Q: What surface does this minibinder cover on its target, a DUF4192 domain-containing protein?

Target: MNIFEAILRSHTDEDLLCVPGICLGFHPTESCVVLGISENRVEFCARADLDWLDEDGSDLIRQVEAAARPVRSCSFVILGYTEDPEGNCGRLIRLALELRGRVTDVLVATPDRYWVVTPLGLEPPDGRGWDPSTTSLSAEAVYLGIPIATNRAEVIAEVRPPDEPEEAEFLTESALEHVSGLGDEQRGELAERLLDCGEPLLPIEGAQLAVLVSDPGIAGAVVANLNREGAARVRPRIAYARRMCGDSHAPEVLALLSLVCWFDNQGAQQTECLEQLERLAPGHRLLPLLRGLKALAVKPPFSFPTGMEDH

Starting binder: MFLEVYNLDEDPESVNPGLFDPNDPEDVALEKEFDELYANVPEDQKEKVERERDEARQERLIEKLKKQIKK

Modelled complex:
């Protein structure tokens, strides 16, 4: 059941503006959000930085169209979030025109006001007051216990590099010494435990996990049986490993974490992992395929195929 | 730059095309197989063939990812 379905049937502009917070898991700022809608359901929610709209928009349009391809009779809602609605009005209108008559609504909001965006400008000129905390959709999100972070920076902080890289590298060296003393079976067993135990990880255990998943065999085993629920369980553990490890192991951790974020529908963290990987290891063997997942808006499968499908 | 897409549709038959590499003989062979299939089915089956092509493309992409991880 799509939780937005009842709201879309009788929605207000204010309810539409609250959809991205729930979908993204954070309140967007200086962002454009495109909602893909079919049969009164939100099929996808897609966020881009507003300043991307200044560039030749063909790449952005291609990615929106890629996200829309599996959606039958897809229409779009365009939502802008900015402290400068007037300065961004033209950007939003150009995007709407490029999507050629499939756009049903274009809105722009500050934290306390919103406007309808038209080819002639913002309507009404002074905007309408709104309070996101009082909408029907926000009340439903609170009732359902859906967490919404203050902003994108809070979400991507989970996968940010360590504040003190030299200390992280020292911790990683200590973890490597421990892991090097284990046989292959013991390494596999330790990785499984660190990914699945009910206890929070110690810093050294985060670094041990980073060392362990840098082994292609262990990383392959993590990926082999991914589904949404499995990804949701392991993502926080691998994100912690990212925060505890030094640059010597970060590229392999980031590549795995990008895939896990893809399965867990964590688009902002997926992008952050990919950007870090590009900076740290621009020639990494997985980068072309990881970029392709994003550029073509490839949906994760329900689960990765396993050997059992060969009966 | 990348669009950050959050999918809310959980239909397992709803897939995007995978990444095609014209220099990969297996990708080229896959497309030729589906081109032949497409040409040899009635018009009312052609949409089904294209959905199967997209599924096969996605499976191929995932297979590449699994192989590259193990390198």
């Amino acid at each position: 059941m799509n939780i937005f379905e009842a709201i879309l049937r009788s929605h207000t502009d204010e309810d539409l503006l609250c959809v991205p917070g729930i979908c993204l898991g954070f309140h967007p700022t200086e962002s454009c959000v495109v909602l893909g809608i079919s049969e009164n359901r939100v099929e996808f929610c897609a966020r881009a930085d507003l300043d991307w709209l200044d560039e030749d928009g063909s790449d952005l349009i291609r990615q929106v169209e890629a996200a829309a391809r599996p959606v039958r009779s897809c229409s779009f809602v365009i939502l802008g979030y900015t402290e400068d609605p007037e300065g961004n009005c033209g950007r939003l209108i150009r995007l709407a025109l490029e999507l050629r008559g499939r756009v049903t609504d274009v809105l722009v909001a500050t934290p306390d006001r919103y406007w309808v965006v038209t080819p002639l400008g913002l309507e009404p000129p002074d905007g309408r007051g709104w309070d996101p905390s009082t909408t029907s959709l926000s009340a439903e999100a609170v009732y359902l216990g859906i967490p919404i972070a203050t902003n994108r920076a809070e979400v991507i902080a989970e996968v940010r590099p360590p504040d003190e890289p030299e200390e992280a590298e020292f911790l990683t060296e200590s973890a490597l010494e421990h892991v090097s003393g284990l046989g292959d079976e013991q390494r596999g067993e330790l990785a499984e435990r660190l990914l699945d135990c009910g206890e929070p990880l110690l810093p050294i255990e985060g670094a041990q996990l980073a060392v362990l998943v840098s082994d292609p065999g262990i990383a392959g085993a993590v990926v082999a049986n991914l589904n949404r629920e499995g990804a949701a369980r392991v993502r926080p553990r691998i994100a912690y490993a990212r925060r505890m490890c030094g640059d010597s192991h970060a590229p392999e951790v980031l590549a795995l974490l990008s895939l896990v974020c893809w399965f867990d529908n964590q688009g902002a963290q997926q992008t952050e992992c990919l950007e870090q990987l590009e900076r740290l290891a621009p020639g990494h063997r997985l980068l072309p395929l990881l970029r392709g997942l994003k550029a073509l808006a490839v949906k994760p499968p329900f689960s990765f195929p396993t050997g059992m499908e060969d009966h | 730059m990348f669009l950050e897409v959050y999918n809310l549709d959980e239909d397992p038959e709803s897939v995007n095309p995978g990444l095609f590499d014209p220099n990969d003989p297996e990708d080229v062979a896959l497309e030729k197989e589906f081109d032949e299939l497409y040409a040899n089915v009635p018009e009312d089956q052609k949409e089904k063939v294209e959905r199967e092509r997209d599924e096969a493309r996605q499976e191929r992409l995932i297979e590449k990812l699994k192989k590259q991880i193990k390198k």

A: A short binder strand pairs with the target strand running from E43 to R47. The following loop passes target K299, and the binder's second helix covers a hydrophobic patch around target L259, W262 and L289. All structures and binding changes here are computed, with no confirmation by measurement.

Q: Each step edits the parent, the best binder so far. The first makes S14Y and G18R in the loop, where S14 hydrogen-bonds to target K299 and G18 grazes target L296. These edits would impair recognition. True?

A: True, predicted recognition is impaired. Y14 rests against target P70 and K299 without the serine's hydrogen bonds, which may loosen the loop.

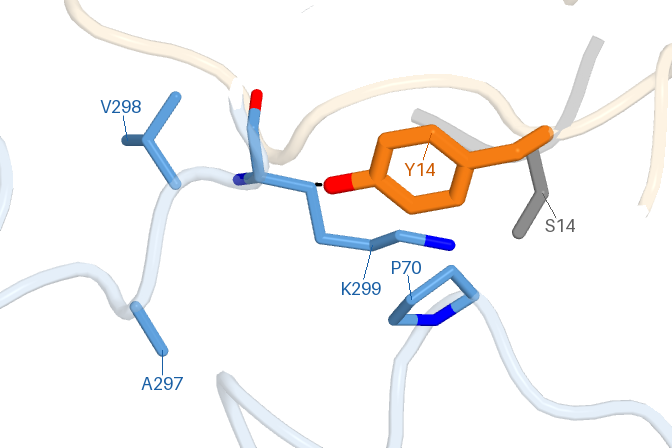
S14Y near target P70 and K299, with the old side chain gray, the new one orange and target residues blue. Throughout, dashed lines are the polar contacts of just the one model drawn; the text goes by what most predictions agree on, which may be fewer bonds.

Q: What verdict would you give N7L, P17E and D54A? Binder N7 touches target N265 and K299, while P17 touches target R69 and D54 forms a salt bridge with it.

A: Neutral; predicted binding is about flat, so the parent stays. L7 keeps the same contacts, and E17 takes over the salt bridge that A54 gives up, plausibly an even trade.

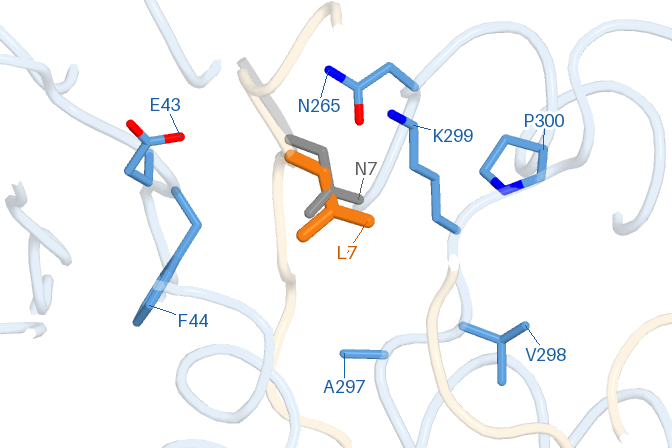
N7L beside target N265 and K299.

Q: Do N16Q and L61Q impair binding? Loop residue N16 hydrogen-bonds to the target backbone at A66, A297 and K299; helical L61 lies against target L293 and V298.

A: Yes, modelled binding is impaired. Q16 touches target K299 without those bonds, and Q61 hardly reaches target L293. Either lost hydrogen bonding or lost hydrophobic packing could be responsible.

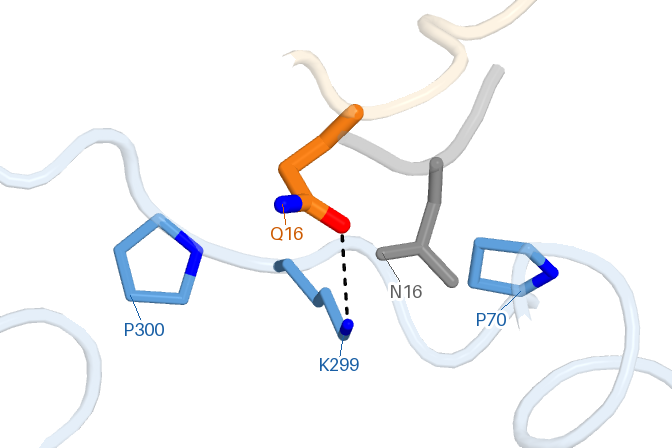
N16Q near target P70 and K299, with the old binder laid onto the new pose.

Q: Binder L8, just past the strand, nestles against target F4, V42 and E43, and G18 skims target L296. L8A with G18D would impair recognition. True?

A: True, as predicted. A8 keeps its backbone bond to target E43 but loses V42, and D18 finds no lasting partner. Alanine may be too small for this site.

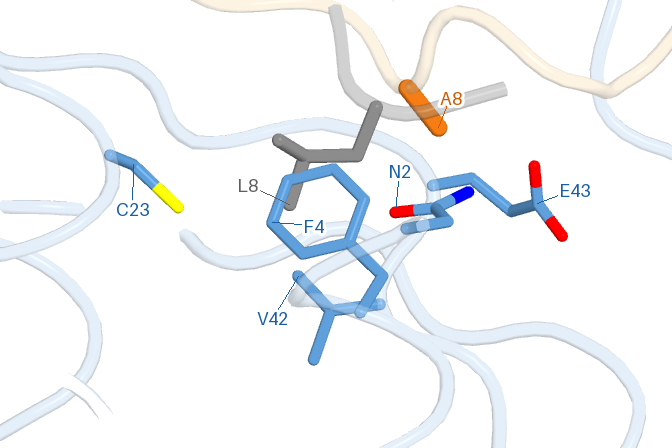
L8A among target F4, V42 and E43.

Q: How would you judge M1P, F2Y and I62M? At the binder's tip, M1 touches target W52 and Q63, and F2 meets target L274, R291, K294 and A295. Helical I62 contacts target W262 and P301.

A: Favourable; predicted binding goes up, and this becomes the parent. P1 keeps the old contacts, Y2 gains a hydrogen bond to target E278, and M62 reaches target A224, F263 and P301. The tyrosine hydroxyl plausibly helps by adding a polar anchor to aromatic packing, but no edit is isolated.

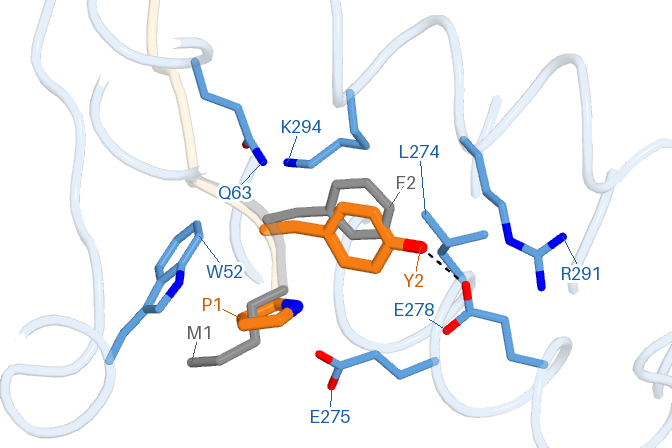
F2Y and M1P with target W52, Q63, L274 and E278.

Q: Do N7F and D9N impair binding? In this parent, N7's backbone bonds to target N265, and loop residue D9 forms a salt bridge with target K299.

A: Yes, computed binding weakens. F7 spreads over target A297 to P300 and F302, while N9 trades the salt bridge for hydrogen bonds to target E43 and K299. Binder V15 and N16 lose hydrogen bonds nearby, so the ring may displace the loop.

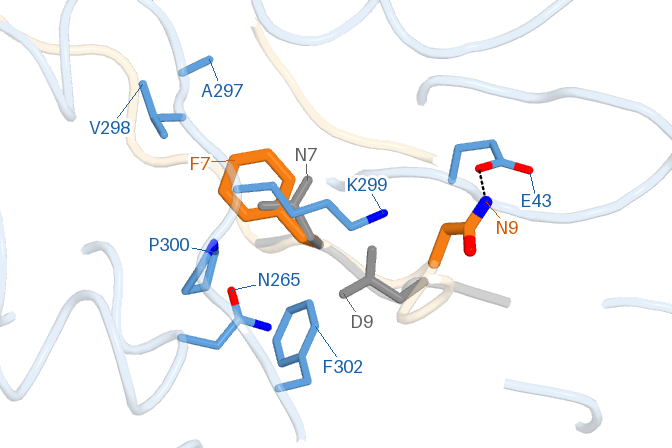
N7F and D9N near target E43, N265, K299 and F302.

Q: Binder D9 pairs with target K299, and Q68, near the helix end, touches target L289. D9N with Q68L would impair recognition. True?

A: True, and the predicted loss is large. L68 adds contacts with target R285 and L286, while N9 holds target K299 only through its backbone. The missing salt bridge may matter, but the contacts don't explain so steep a drop.

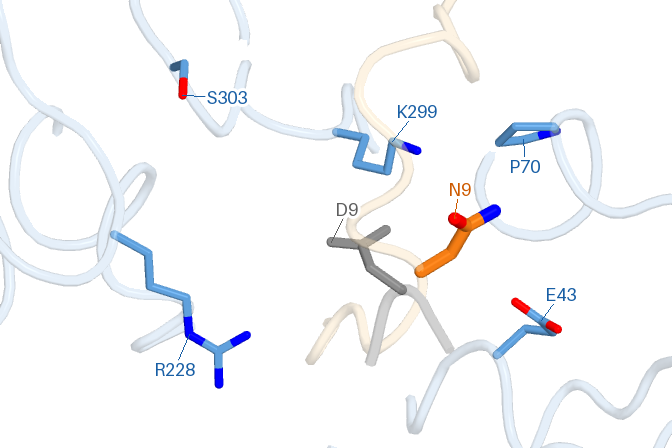
D9N near target E43 and K299.

Q: What is your verdict on P1M with N7Y? Binder P1 sits against target W52, and N7 bonds to target N265.

A: Unfavourable; expected binding goes down. M1 adds target E55, and Y7 hydrogen-bonds to the target backbone at A297 and V298. Binder V15 again loses its bond to target K299, suggesting that a ring at position 7 disturbs the loop.

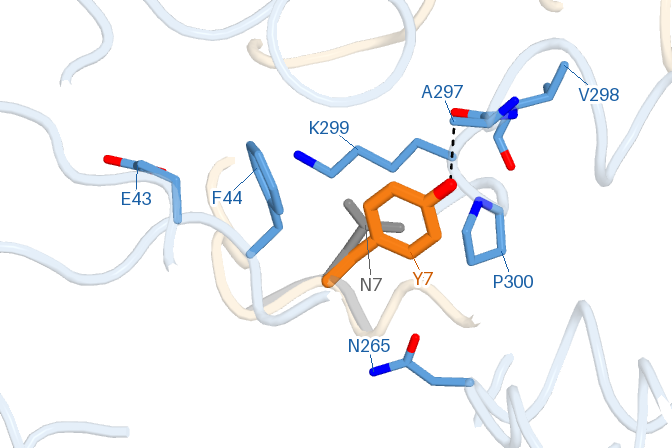
N7Y beside target N265, A297 and V298.

Q: Do Y2K and N7V impair binding? Binder Y2 lies against target L274 and K294 and bonds to E278; N7 bonds to target N265.

A: Yes, predicted binding suffers, and the binder shifts. K2 moves to target R47 and D49, while V7 adds target A297 and K299. Losing the aromatic ring probably removes an anchor.

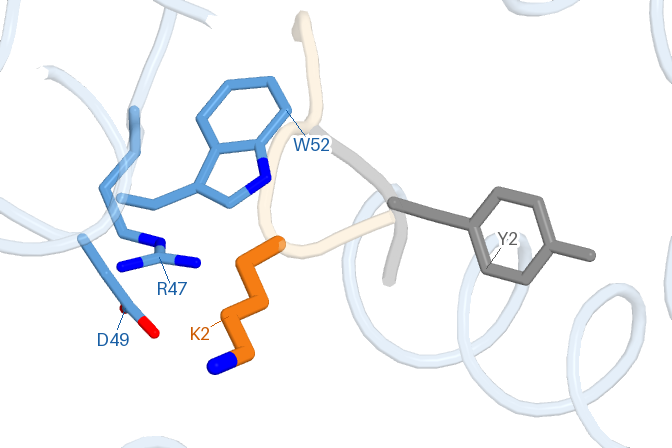
Y2K near target R47 and D49, with the old binder laid onto the new pose.

Q: Strand residue V5 touches target A67, loop residue V15 holds target P70 and K299, and G18 brushes target V298. V5P, V15T and G18R would impair recognition. True?

A: True, modelled recognition is impaired, and the binder docks differently. P5 meets target A46, W52, L60 and Q63, T15 has no stable contact, and R18 approaches the like-charged target R291. Proline constrains the backbone and lacks an amide hydrogen, so it may distort the strand.

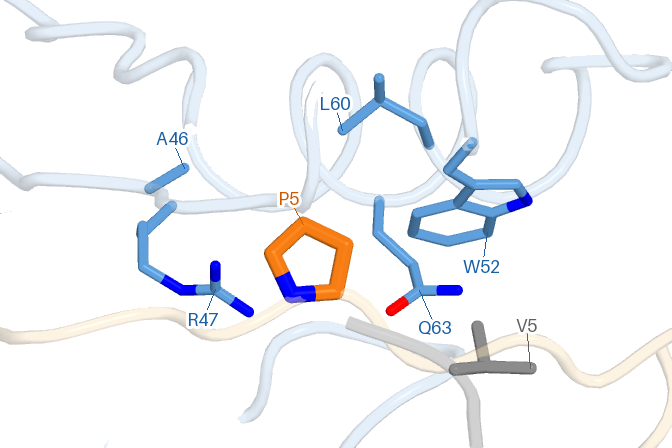
V5P near target A46, W52, L60 and Q63, with the old binder laid onto the new pose.

Q: How would you rate V5P and G18R with S14Y instead? Binder V5 touches target A67, while S14 and G18 only graze target K299 and V298, respectively.

A: Unfavourable; predicted binding falls sharply. Y14 and R18 settle against target K299 and L296, but P5 makes only glancing contacts and binder Y6 loses target L24 and Q266. Strand distortion again seems plausible.

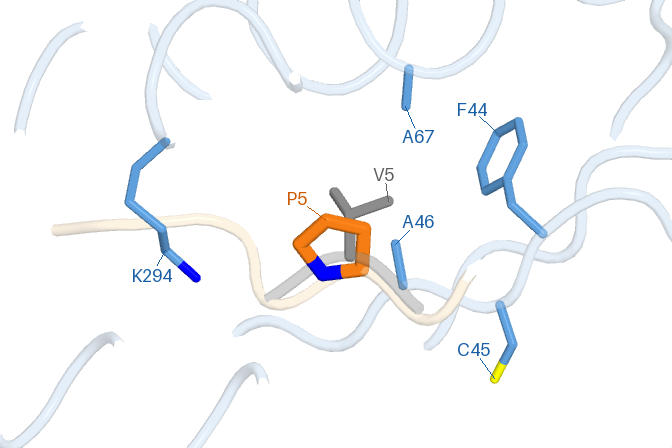
V5P beside target C45, A46 and A67.

Q: Do L8N and Q58W impair binding? Binder L8 sits among target F4, C23 and V42 to F44; helical Q58 touches target P301 and bonds to the F302 backbone.

A: Yes, computed binding is greatly impaired. N8 gains hydrogen bonds but packs less widely, and W58 reaches target F263, F304 and M308 while dropping the glutamine's bond. Asparagine probably suits the largely hydrophobic site poorly, though either edit could hurt.

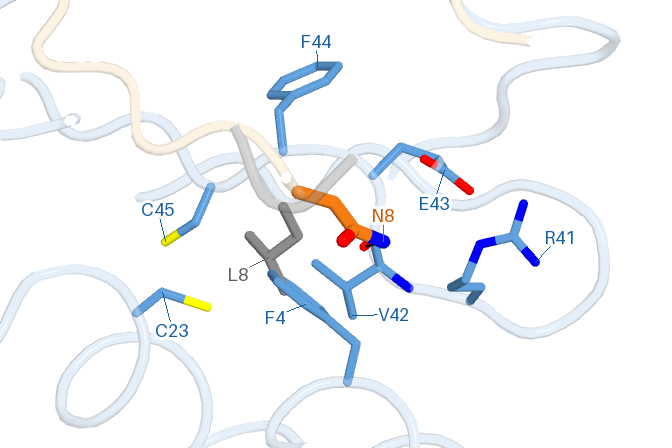
L8N among target F4, C23, V42 and F44.

Q: Binder D9 pairs with target K299, and helical L65 lies on target V223, W262, F263 and L289. D9N with L65I would impair recognition. True?

A: Not true; recognition is predicted to improve, and both edits enter the parent. N9 hydrogen-bonds to target E43, and I65 contacts target L259, W262 and L289. Isoleucine may fit this patch better, and a neutral amide avoids repelling E43. However, D9N also appears in losing steps, so the credit is uncertain.

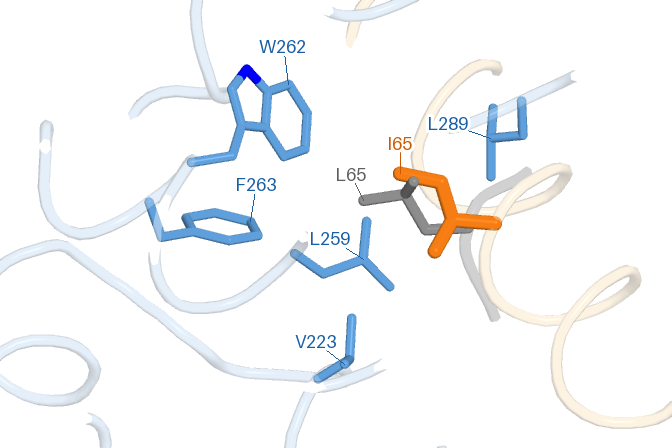
L65I against target L259, W262 and L289.

Q: What verdict goes to the loop edits E10D, G18R and L19V? E10 forms a salt bridge with target R228, G18 skims target V298, and L19 covers target L296 and V298.

A: Unfavourable; expected binding drops steeply. D10 keeps the bridge, R18 grazes target R69, and V19 loses target L296. Binder V15 also lets go of the target, so the loop may be less well seated.

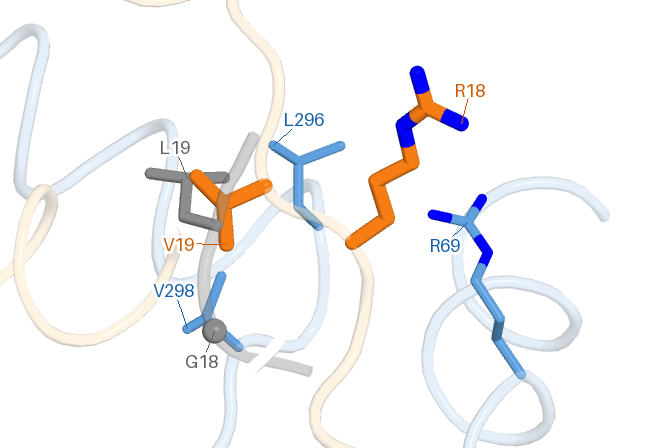
L19V and G18R near target R69, L296 and V298.

Q: Do Y6H, S14Q and Q68L impair binding? Strand residue Y6 pairs with target C45, touches L24 and bonds to the G267 and A268 backbone. S14 brushes target K299 and F302, and Q68 bonds to target R285.

A: Yes, severely in the prediction. H6 keeps the strand pairing but loses target Q266 and A268. Q14 bonds to target E43, P70 and K299, and L68 swaps a side-chain hydrogen bond for packing against target L286 and L289. Histidine may underfill the tyrosine's site, though Q68L also accompanies an earlier large loss.

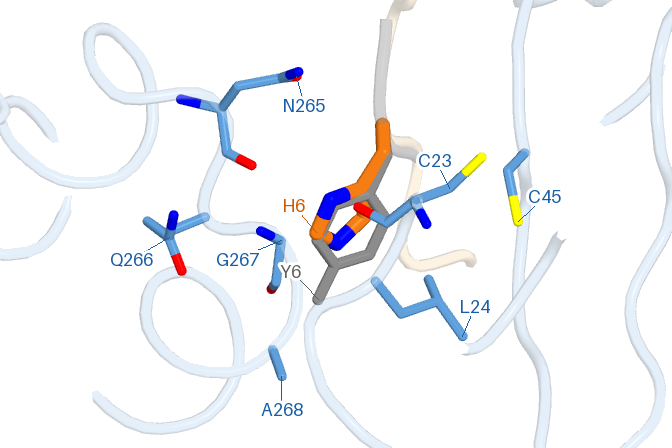
Y6H among target C23, L24, C45 and N265.

Q: Binder V5 touches target A67, and G18 hardly reaches target V298. V5P and G18R, with no other edit, would impair recognition. True?

A: True, predicted recognition is far poorer. P5 makes only faint contacts, binder Y6 loses target L24 and Q266, and R18 sits against the positive target R69. Strand distortion and charge repulsion may both contribute.

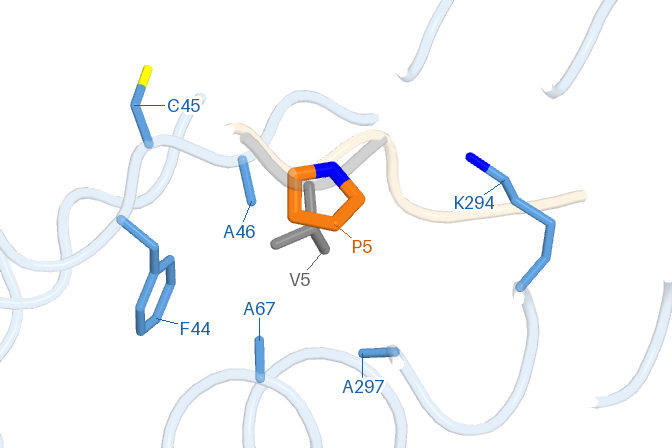
V5P near target C45, A46, A67 and K294.

Q: Which design comes out best?

A: The one carrying M1P, F2Y, D9N, I62M and L65I. It is predicted to bind far better than the start, with a confidently modelled interface.

Final binder: PYLEVYNLNEDPESVNPGLFDPNDPEDVALEKEFDELYANVPEDQKEKVERERDEARQERLMEKIKKQIKK

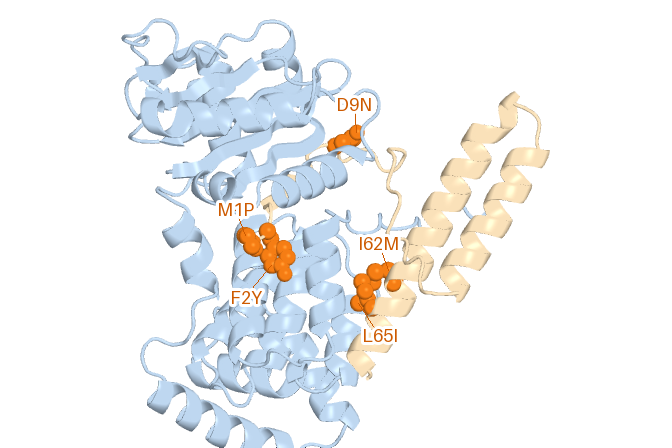
The final complex, with the target pale blue, the binder pale orange and side chains that differ from the start as orange spheres.

Q: What does this target want from a binder?

A: The predictions favour an intact strand paired with target E43, C45 and R47. Around it they favour tyrosine at binder position 2 reaching target E278, hydrophobic leucines at 3 and 8, glutamate at 4 facing target R47 and R152, and tyrosine at 6. In the binder's loop, N9 and N16 supply hydrogen bonds, E10 a salt bridge, and V15 and L19 nonpolar contact. On its helix, hydrophobic L61, M62, I65 and I69 cover the patch around target W262, flanked by hydrogen bonds from binder Q58 and Q68.

The predictions disfavour designs with proline at 5, lysine at 2, an aromatic ring at 7, a small or polar residue at 8, charge at 18 or leucine at 68. Each of those comes with other edits, so individual blame remains an inference.